# Antibody variants against a TusD homolog

The target is the sulfurtransferase TusD homolog from Haemophilus influenzae.

Target sequence: MRYVIAVKSPIYGKQGAFLAYQFAESLIKKEHEISQIFFFQDGVSNGNALVYPANDEVNLQKHWQMFSITYNVPLHLCVAASQRRGVVDNLTTPTTAHYNLAEGFTIAGLGEFIAASLNADRVITL

Starting Fv, numbered sequentially along each chain: VH: QVQLVQSGAEVKKPGASVKVSCKGSGYTFTDHNLHWVRQAPGQRLEWIGEIIISFGVGKYNQKFKGRVTLTVDISASTAYMELSSLRSEDTAVYYCARDGDPPSMLAYFDIWGQGTLVTVSS VL: DVVMTQSPLSLPVTPGEPASISCRSSQSLLTSNGLNYLNWYLQKPGQSPQLLIYGASNRASGVPDRFSGSGSGTDFTLKISRVEAEDVGVYYCMQTIQGPYTFGQGTKVEIK

A model of the two together, with the target as the first chain:
């Protein structure tokens, strides 16, 4: 089955993003396909390089990055949610060199997510 | 207690439209997709489509594409199915149903609304 | 579209006796990952459908042990080990391997 996963949970302080990561790994182990992982709302913090785990939390951002490289799964941040929550890339920072998009993540529009969702067998929000 | 509560029965003339509501309670509405299914008198169940709640994106059975629109009001925890250009063969009970838990990696309908009778007669 | 065929379409039963319902699909519902995309629902008289079995063999929460599902690929069976009066209604199989999701014709189980 082809999946699209939408993640609304923030990277740290709650369990939702970690559970979404575990689900994504389980899908790959069961020979499913993942077209993309789309981070929206508070989920865009998963792609913020300036957000760090507490001492008792795993480095989930590194896990996402390794997952994406290993299985060739795109990690997309919603453009509107990123702008609203201060996640910026170097392409949209016109007057400063200050950017905090983590490596391996891409800021992307809702249109690409909708197209992927229409082509998927399952679309899951976590 | 998880439940889906639908709007009441409707009587329509051919060529009209109908909009059925489905309100979810007892769970986080955006955590599950909703499906719509109908049953004409004496006939089997027929899948109409699915709405991805968080994004208001509808996926449709091609049989109904162009006549059905699935929408959602997240703040009201309510999904809607609108069927246009009604015909007598659209007379049926219309159900909303909740998609089951993601960890199973299966699609199934674990909670159903009570059904809404739509009668199309001239 | 995947065609789902049930047999029998009518099944009169005596309380306390076993019952068996067959469901056949026009294509395999088994994927390479070992999952069967086949569900069973019961619609009791005057009620909405309720989930009995998902993934061919998994009982839904609150479903009695007397219900069991088996089969794989194109041929599936729902069994009731000892029919009770509350088990009357119409049983449907449904495939979810591809859209549009499709149901069988239904099997009406009734007390004779």
């Amino acid at each position: 089955m082809r999946y699209v996963i939408a993640v609304k949970s923030p990277i740290y302080g709650k369990q939702g993003a970690f559970l979404a990561y575990q689900f994504a790994e389980s899908l790959i182990k069961k020979e499913h396909e993942i077209s993309q992982i789309f981070f929206f709302q508070d989920g865009v913090s998963n792609g913020n390089a300036l957000v760090y785990p507490a001492n008792d939390e795993v480095n989930l951002q590194k896990h996402w990055q390794m997952f994406s490289i290993t299985y060739n799964v795109p990690l997309h941040l919603c453009v509107a949610a990123s702008q609203r929550r201060g996640v910026v890339d170097n392409l949209t920072t016109p007057t400063t060199a200050h950017y905090n998009l983590a490596e391996g993540f891409t800021i992307a529009g809702l249109g690409e997510f909708i197209a992927a969702s229409l082509n998927a067998d399952r679309v899951i929000t976590l | 207690q998880v439940q889906l509560v639908q709007s009441g029965a409707e009587v329509k003339k051919p060529g009209a439209s109908v909009k059925v509501s489905c309100k979810g309670s007892g769970y986080t509405f955006t955590d599950h997709n909703l499906h719509w299914v109908r049953q004409a008198p004496g006939q089997r169940l027929e899948w109409i489509g699915e709405i991805i709640i968080s994004f208001g994106v509808g996926k449709y059975n091609q049989k109904f594409k162009g006549r059905v629109t699935l929408t959602v009001d997240i703040s009201a925890s309510t999904a809607y199915m609108e069927l246009s250009s009604l015909r007598s063969e659209d007379t049926a009970v219309y159900y909303c149903a909740r998609d089951g838990d993601p960890p199973s990696m299966l699609a199934y309908f674990d909670i159903w609304g009570q059904g809404t009778l739509v009668t199309v007669s001239s | 579209d995947v065609v789902m065929t049930q047999s029998p379409l009518s099944l009169p039963v005596t309380p306390g006796e076993p019952a068996s319902i067959s469901c056949r699909s026009s294509q395999s519902l088994l994927t390479s990952n070992g999952l069967n995309y086949l569900n069973w629902y019961l619609q009791k008289p005057g009620q909405s459908p309720q989930l009995l079995i998902y993934g061919a063999s998994n009982r839904a929460s609150g479903v009695p042990d007397r219900f069991s599902g088996s089969g794989s690929g194109t041929d599936f069976t729902l069994k009731i080990s000892r029919v009770e009066a509350e088990d009357v209604g119409v049983y449907y199989c449904m495939q979810t391997i591809q859209g549009p999701y499709t149901f069988g014709q239904g099997t009406k189980v009734e007390i004779k």

All structures and binding effects here come from computation rather than measurement.

## Step 1

The binder is modified through heavy-chain D31S and M105Q, and its predicted affinity falls sharply. In the starting design, our reference, Asp31 forms a salt bridge with target Lys8, while Met105 lies against target Ser26, Leu27, Lys30 and His32. The variant cannot be placed reliably. Losing either the charge or the hydrophobic side chain could be responsible, and neither mutation is kept.

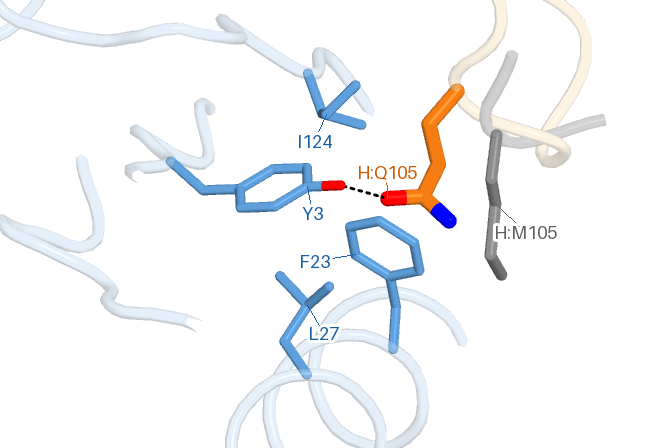
Heavy-chain M105Q near target Tyr3, Phe23 and Leu27 (blue), with the old binder overlaid on the new pose, old side chain gray and new orange. Dashes in these pictures mark polar contacts in a single prediction; the text follows the consensus of the predictions, so the two can differ.

## Step 2

Carrying heavy-chain N33P, S54D and A107L, the binder is predicted to bind less well than the reference, which stands. Asp54 gains a salt bridge to target Lys8, and Leu107 rests on target Arg122 as alanine did. Proline, however, cannot make Asn33's hydrogen bond to the target Val123 backbone, and heavy-chain Lys59 loses its bond to the target Ser117 backbone. These losses may outweigh the new charge pair.

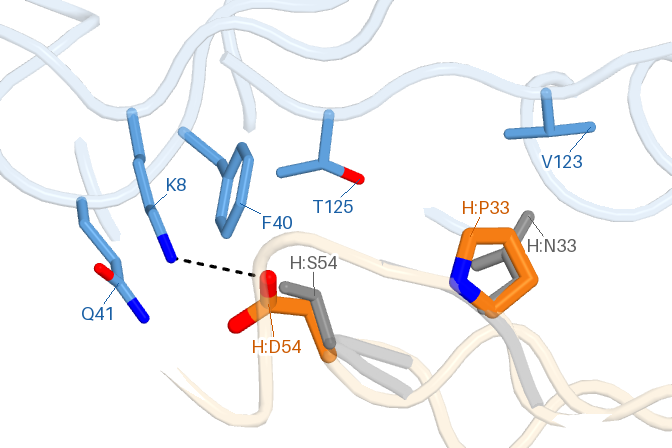
Heavy-chain S54D and N33P with target Lys8, Phe40 and Val123.

## Step 3

The light-chain N33S variant is expected to bind more strongly, and becomes the reference. In CDR-L1, Asn33 hydrogen-bonds to target His32 and the Lys30 backbone, whereas serine simply sits against both residues. The contacts alone do not explain the gain.

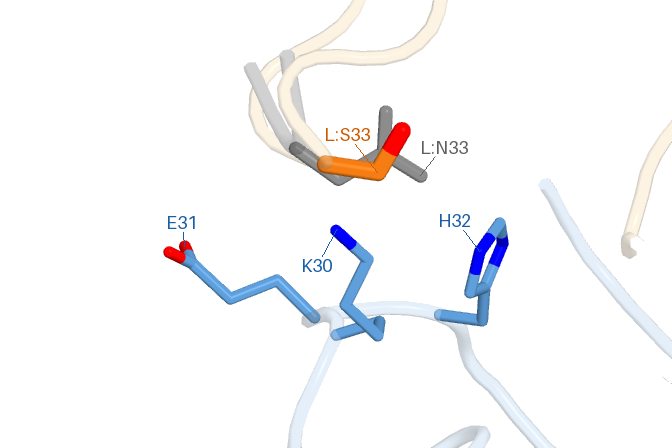
Light-chain N33S with target Lys30, Glu31 and His32.

## Step 4

With heavy-chain F55L and P102W and light-chain Y101Q, computed affinity drops steeply, and the reference stays. Phe55 normally occupies a hydrophobic patch of target Ala6, Phe38, Phe40, Leu110 and Phe113. Pro102 meets target Phe23 and Ile124, while Tyr101 only grazes the target. No dependable pose emerges, so a leucine too small for the patch and an oversized tryptophan are both just possibilities.

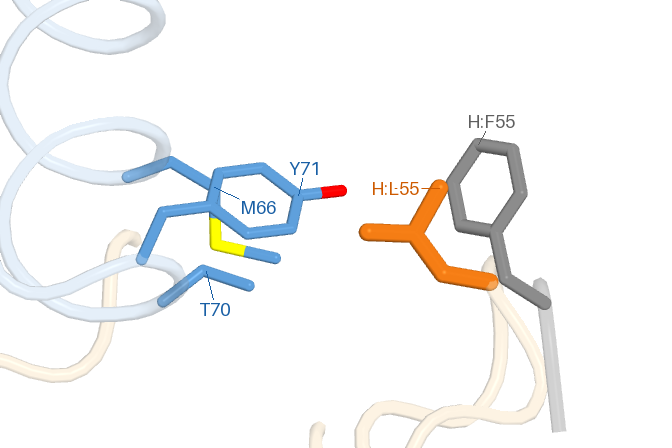
Heavy-chain F55L near target Met66, Thr70 and Tyr71, with the old binder overlaid on the new pose.

## Step 5

Carrying heavy-chain M105G and L106A, the binder is severely impaired in modelled binding, and both mutations are dropped. Gly105 retains the backbone hydrogen bond to target Tyr3 but has nothing to lay against target Ser26, Leu27 and Lys30. The backbone bond to target Arg122 moves from position 106 to 105. Lost methionine packing is a plausible cause, though glycine's flexibility or the shortened Leu106 could contribute.

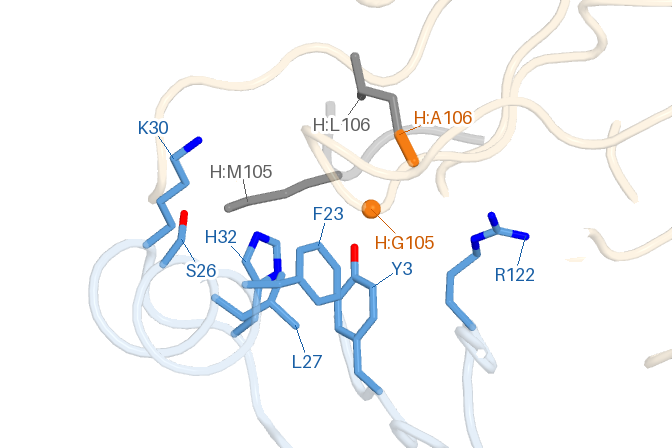
Heavy-chain M105G and L106A with target Tyr3, Leu27, Lys30 and Arg122.

## Step 6

The variant with heavy-chain M105L and light-chain S33D is predicted to bind less strongly, and is set aside. Leu105 still reaches target Leu27 and Lys30 but misses Ser26, while Asp33 adds a hydrogen bond to target His32. Neighbouring CDR-H3 contacts also shift. Branched leucine may follow the target helix less well than flexible methionine, although this step does not separate the mutations.

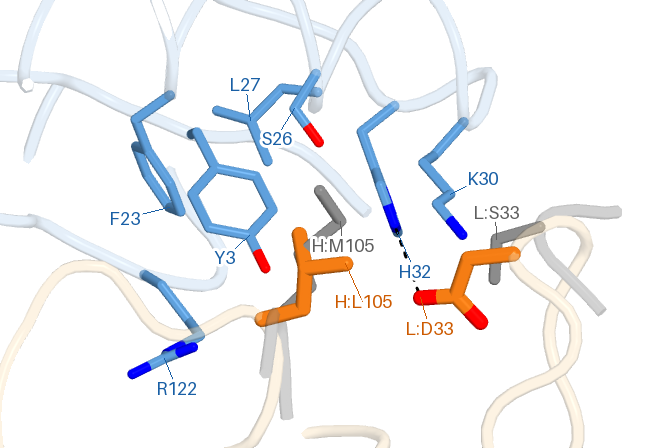
Heavy-chain M105L and light-chain S33D with target Ser26, Leu27, Lys30 and His32.

## Step 7

Light-chain S32P and Y37R modify CDR-L1, and predicted affinity falls far enough to leave the reference well ahead. Beforehand, Ser32 brushes target Glu31 and Tyr37 lies against target Met1; afterwards, the placement is too uncertain to read. Proline may distort the loop, or arginine may be a poor substitute for the aromatic surface.

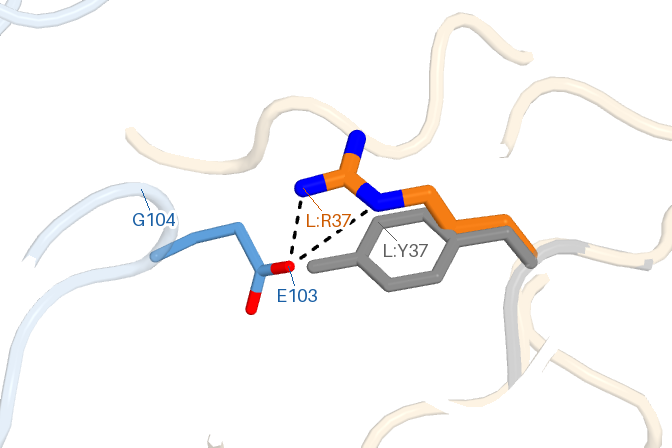
Light-chain Y37R near target Glu103 and Gly104, with the old binder overlaid on the new pose.

## Step 8

Carrying heavy-chain D31R, K59V and A107Y, the binder is greatly weakened in computed binding, and is not kept. It has no reliable pose, but the old contacts suggest several causes. Arg31 puts a positive charge where aspartate pairs with target Lys8. Valine cannot reproduce Lys59's hydrogen bonds to the target backbone at Ser117 and Ala120, and tyrosine may crowd target Arg122 where Ala107 fits.

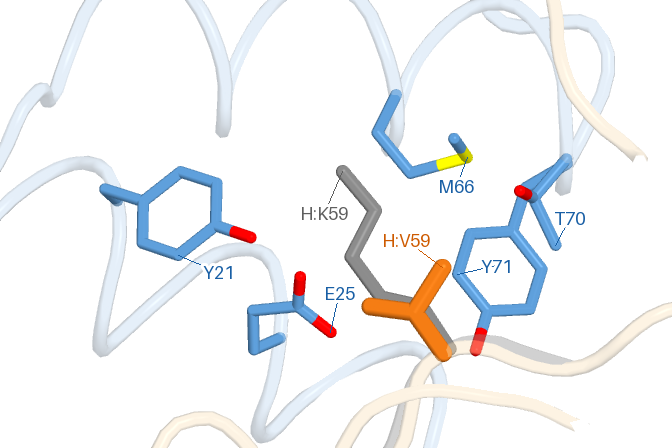
Heavy-chain K59V near target Tyr21, Glu25 and Met66, with the old binder overlaid on the new pose.

## Step 9

The heavy-chain G58V variant is expected to bind less strongly, so glycine stays. Both residues only skim target Leu118, and contacts offer no explanation. CDR-H2 may need a backbone conformation that valine adopts poorly.

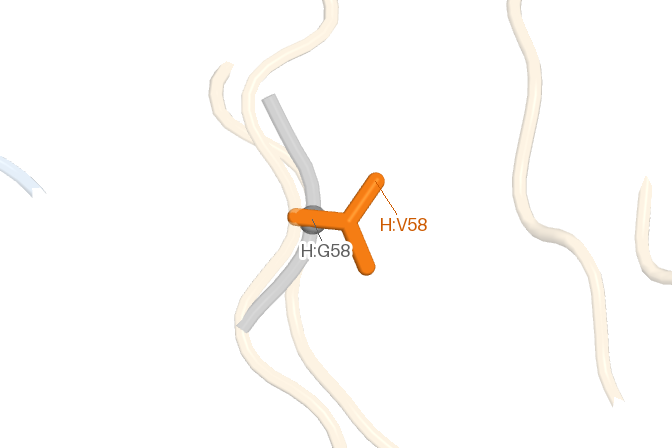
Heavy-chain G58V, with no target residue near enough to draw.

## Step 10

With heavy-chain S54D and light-chain S33D, predicted affinity rises, and both enter the reference. Asp54 keeps serine's contact with target Phe40 and adds a salt bridge to target Lys8. Asp33 stays against target Lys30 and His32, now hydrogen-bonding to the histidine. In CDR-H3, Pro103 takes over from Pro102 on target Phe23.

Each mutation appears in an earlier, poorer variant, which suggests that their partners there were at fault. Their separate contributions here remain unknown.

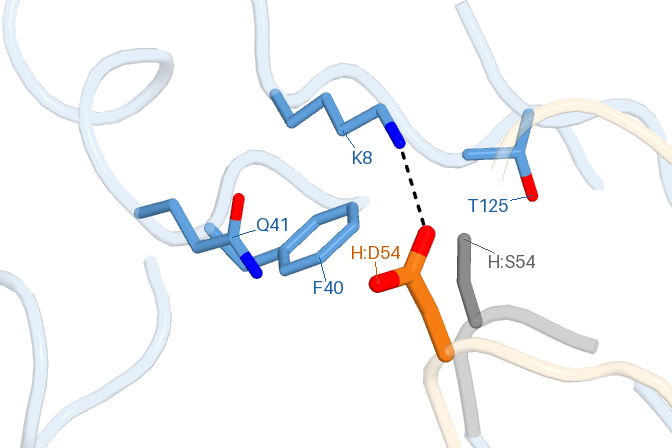
Heavy-chain S54D with target Lys8, Phe40 and Gln41.

## Step 11

Carrying heavy-chain I52M, G100D and M105S, the binder is modelled as much weaker than the reference, which holds. Met52 preserves isoleucine's contact with target Val123 and reaches target Ser117, while position 100 makes no stable contact either way. Ser105 touches target Tyr3 and Phe23 but gives up Ser26, Leu27, Lys30 and His32. The salt bridge from heavy-chain Asp99 to target Arg122 also disappears. Shortening Met105 is again a suspect, though not the only one.

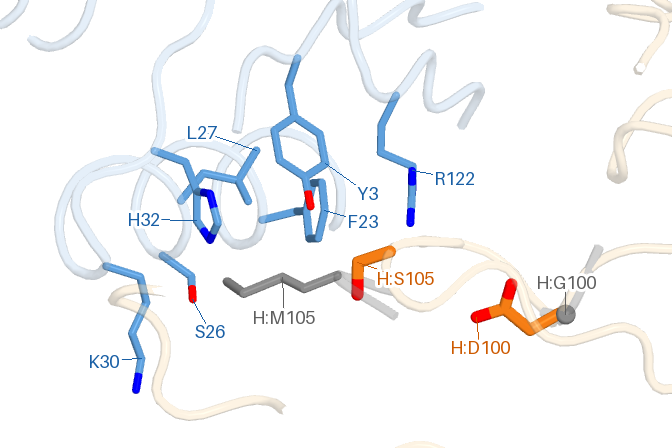
Heavy-chain M105S and G100D with target Tyr3, Phe23, Leu27 and Arg122.

## Step 12

The variant with heavy-chain D99E and P103L and light-chain T31L is predicted to bind slightly more strongly, and becomes the reference. Glu99 maintains the salt bridge to target Arg122. Leu103 extends proline's contacts with target Phe23 and Leu126 to include Leu19. Leu31 settles against target Met1, whereas threonine only grazes target His32. Extra hydrophobic contact could account for the small shared gain.

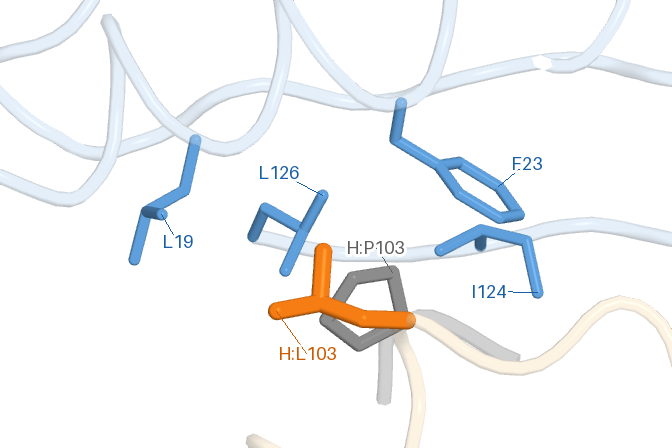
Heavy-chain P103L with target Leu19, Phe23 and Leu126.

## Step 13

The binder is altered through heavy-chain T28F, E99L and M105S, and its computed affinity falls sharply. Position 28 has no persistent contact before or after. Leu99 forfeits the salt bridge to target Arg122, and Ser105 loses methionine's packing along the target helix from Phe23 to Lys30. Both losses probably matter, and new light-chain hydrogen bonds to Arg122 apparently cannot compensate. The reference is unchanged.

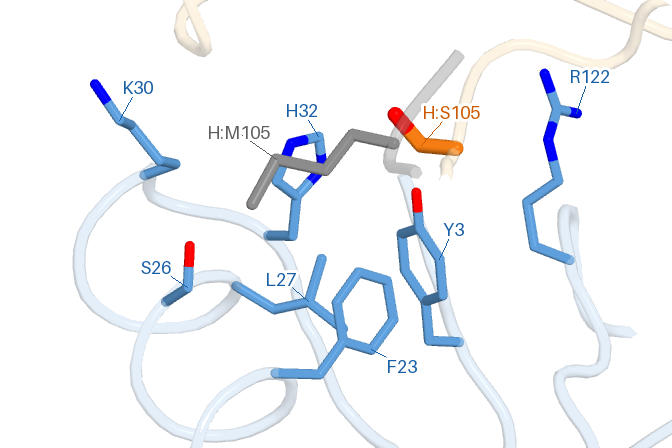
Heavy-chain M105S with target Tyr3, Phe23, Lys30 and Arg122.

## Step 14

Carrying heavy-chain D54N and M105V, the binder is heavily impaired in predicted binding, and neither mutation goes forward. Neutral Asn54 remains on target Phe40 but loses the salt bridge to target Lys8. Val105 keeps the backbone bonds to target Tyr3 and Arg122 yet no longer reaches the helix. Those bonds seem insufficient once both charge and packing are gone.

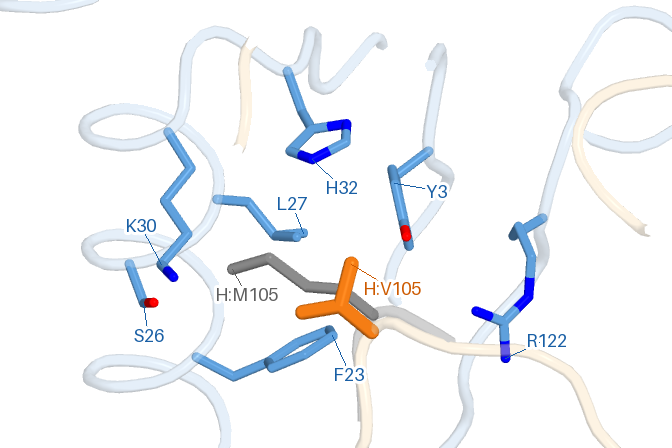
Heavy-chain M105V with target Tyr3, Phe23, Leu27 and Arg122.

## Step 15

The light-chain I97F variant is expected to bind about as strongly, and the reference is retained. Either side chain makes only glancing contact with target Met1, so this CDR-L3 position looks peripheral. Light-chain Leu31 and Ser32 lose their respective contacts with target Met1 and Glu31 at little apparent cost.

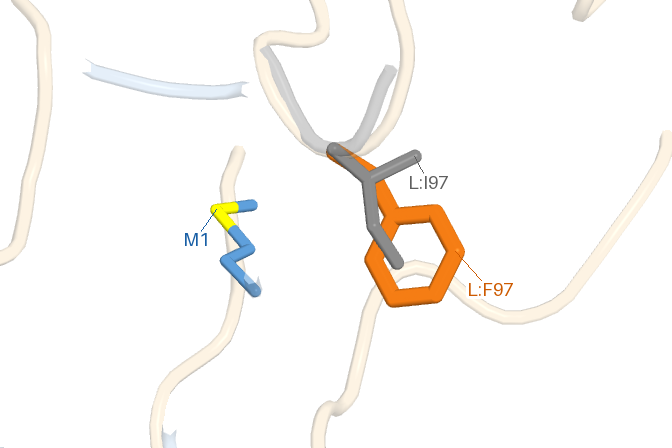
Light-chain I97F with target Met1.

## The final design and what the predictions favor

The best design comes from step 12 and is predicted to bind far better than the start. It carries heavy-chain S54D, D99E and P103L, with light-chain T31L and N33D, the last by way of serine.

Final sequence: VH: QVQLVQSGAEVKKPGASVKVSCKGSGYTFTDHNLHWVRQAPGQRLEWIGEIIIDFGVGKYNQKFKGRVTLTVDISASTAYMELSSLRSEDTAVYYCAREGDPLSMLAYFDIWGQGTLVTVSS VL: DVVMTQSPLSLPVTPGEPASISCRSSQSLLLSDGLNYLNWYLQKPGQSPQLLIYGASNRASGVPDRFSGSGSGTDFTLKISRVEAEDVGVYYCMQTIQGPYTFGQGTKVEIK

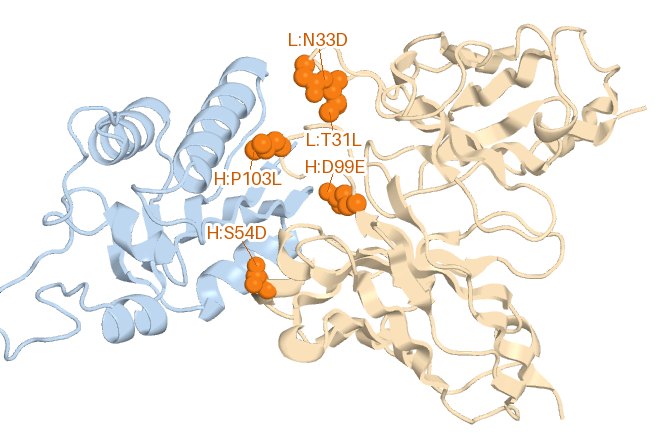
The final complex, with the target pale blue, the binder pale orange and side chains that differ from the start as orange spheres.

The predictions favor an interface carried mainly by the heavy chain. Acidic side chains meet the target's positive charges: Asp31 and Asp54 pair with Lys8, and glutamate or aspartate at 99 pairs with Arg122. Hydrophobic side chains cover its nonpolar surfaces, with Phe55 on the patch around target Phe38, Leu103 by target Leu19 and Phe23, and the long, unbranched Met105 along the helix. Every variant replacing that methionine fares worse, though always alongside other mutations. Heavy-chain Asn33 and Lys59 supply hydrogen bonds to the target backbone.

On the light chain, the models favor serine or aspartate at 33, and leucine at 31 with tyrosine at 37 beside target Met1. They argue against removing the heavy-chain acids, shortening or branching Met105, or replacing heavy-chain Gly58 with valine. More tentatively, they also disfavor proline at heavy-chain 33 or light-chain 32.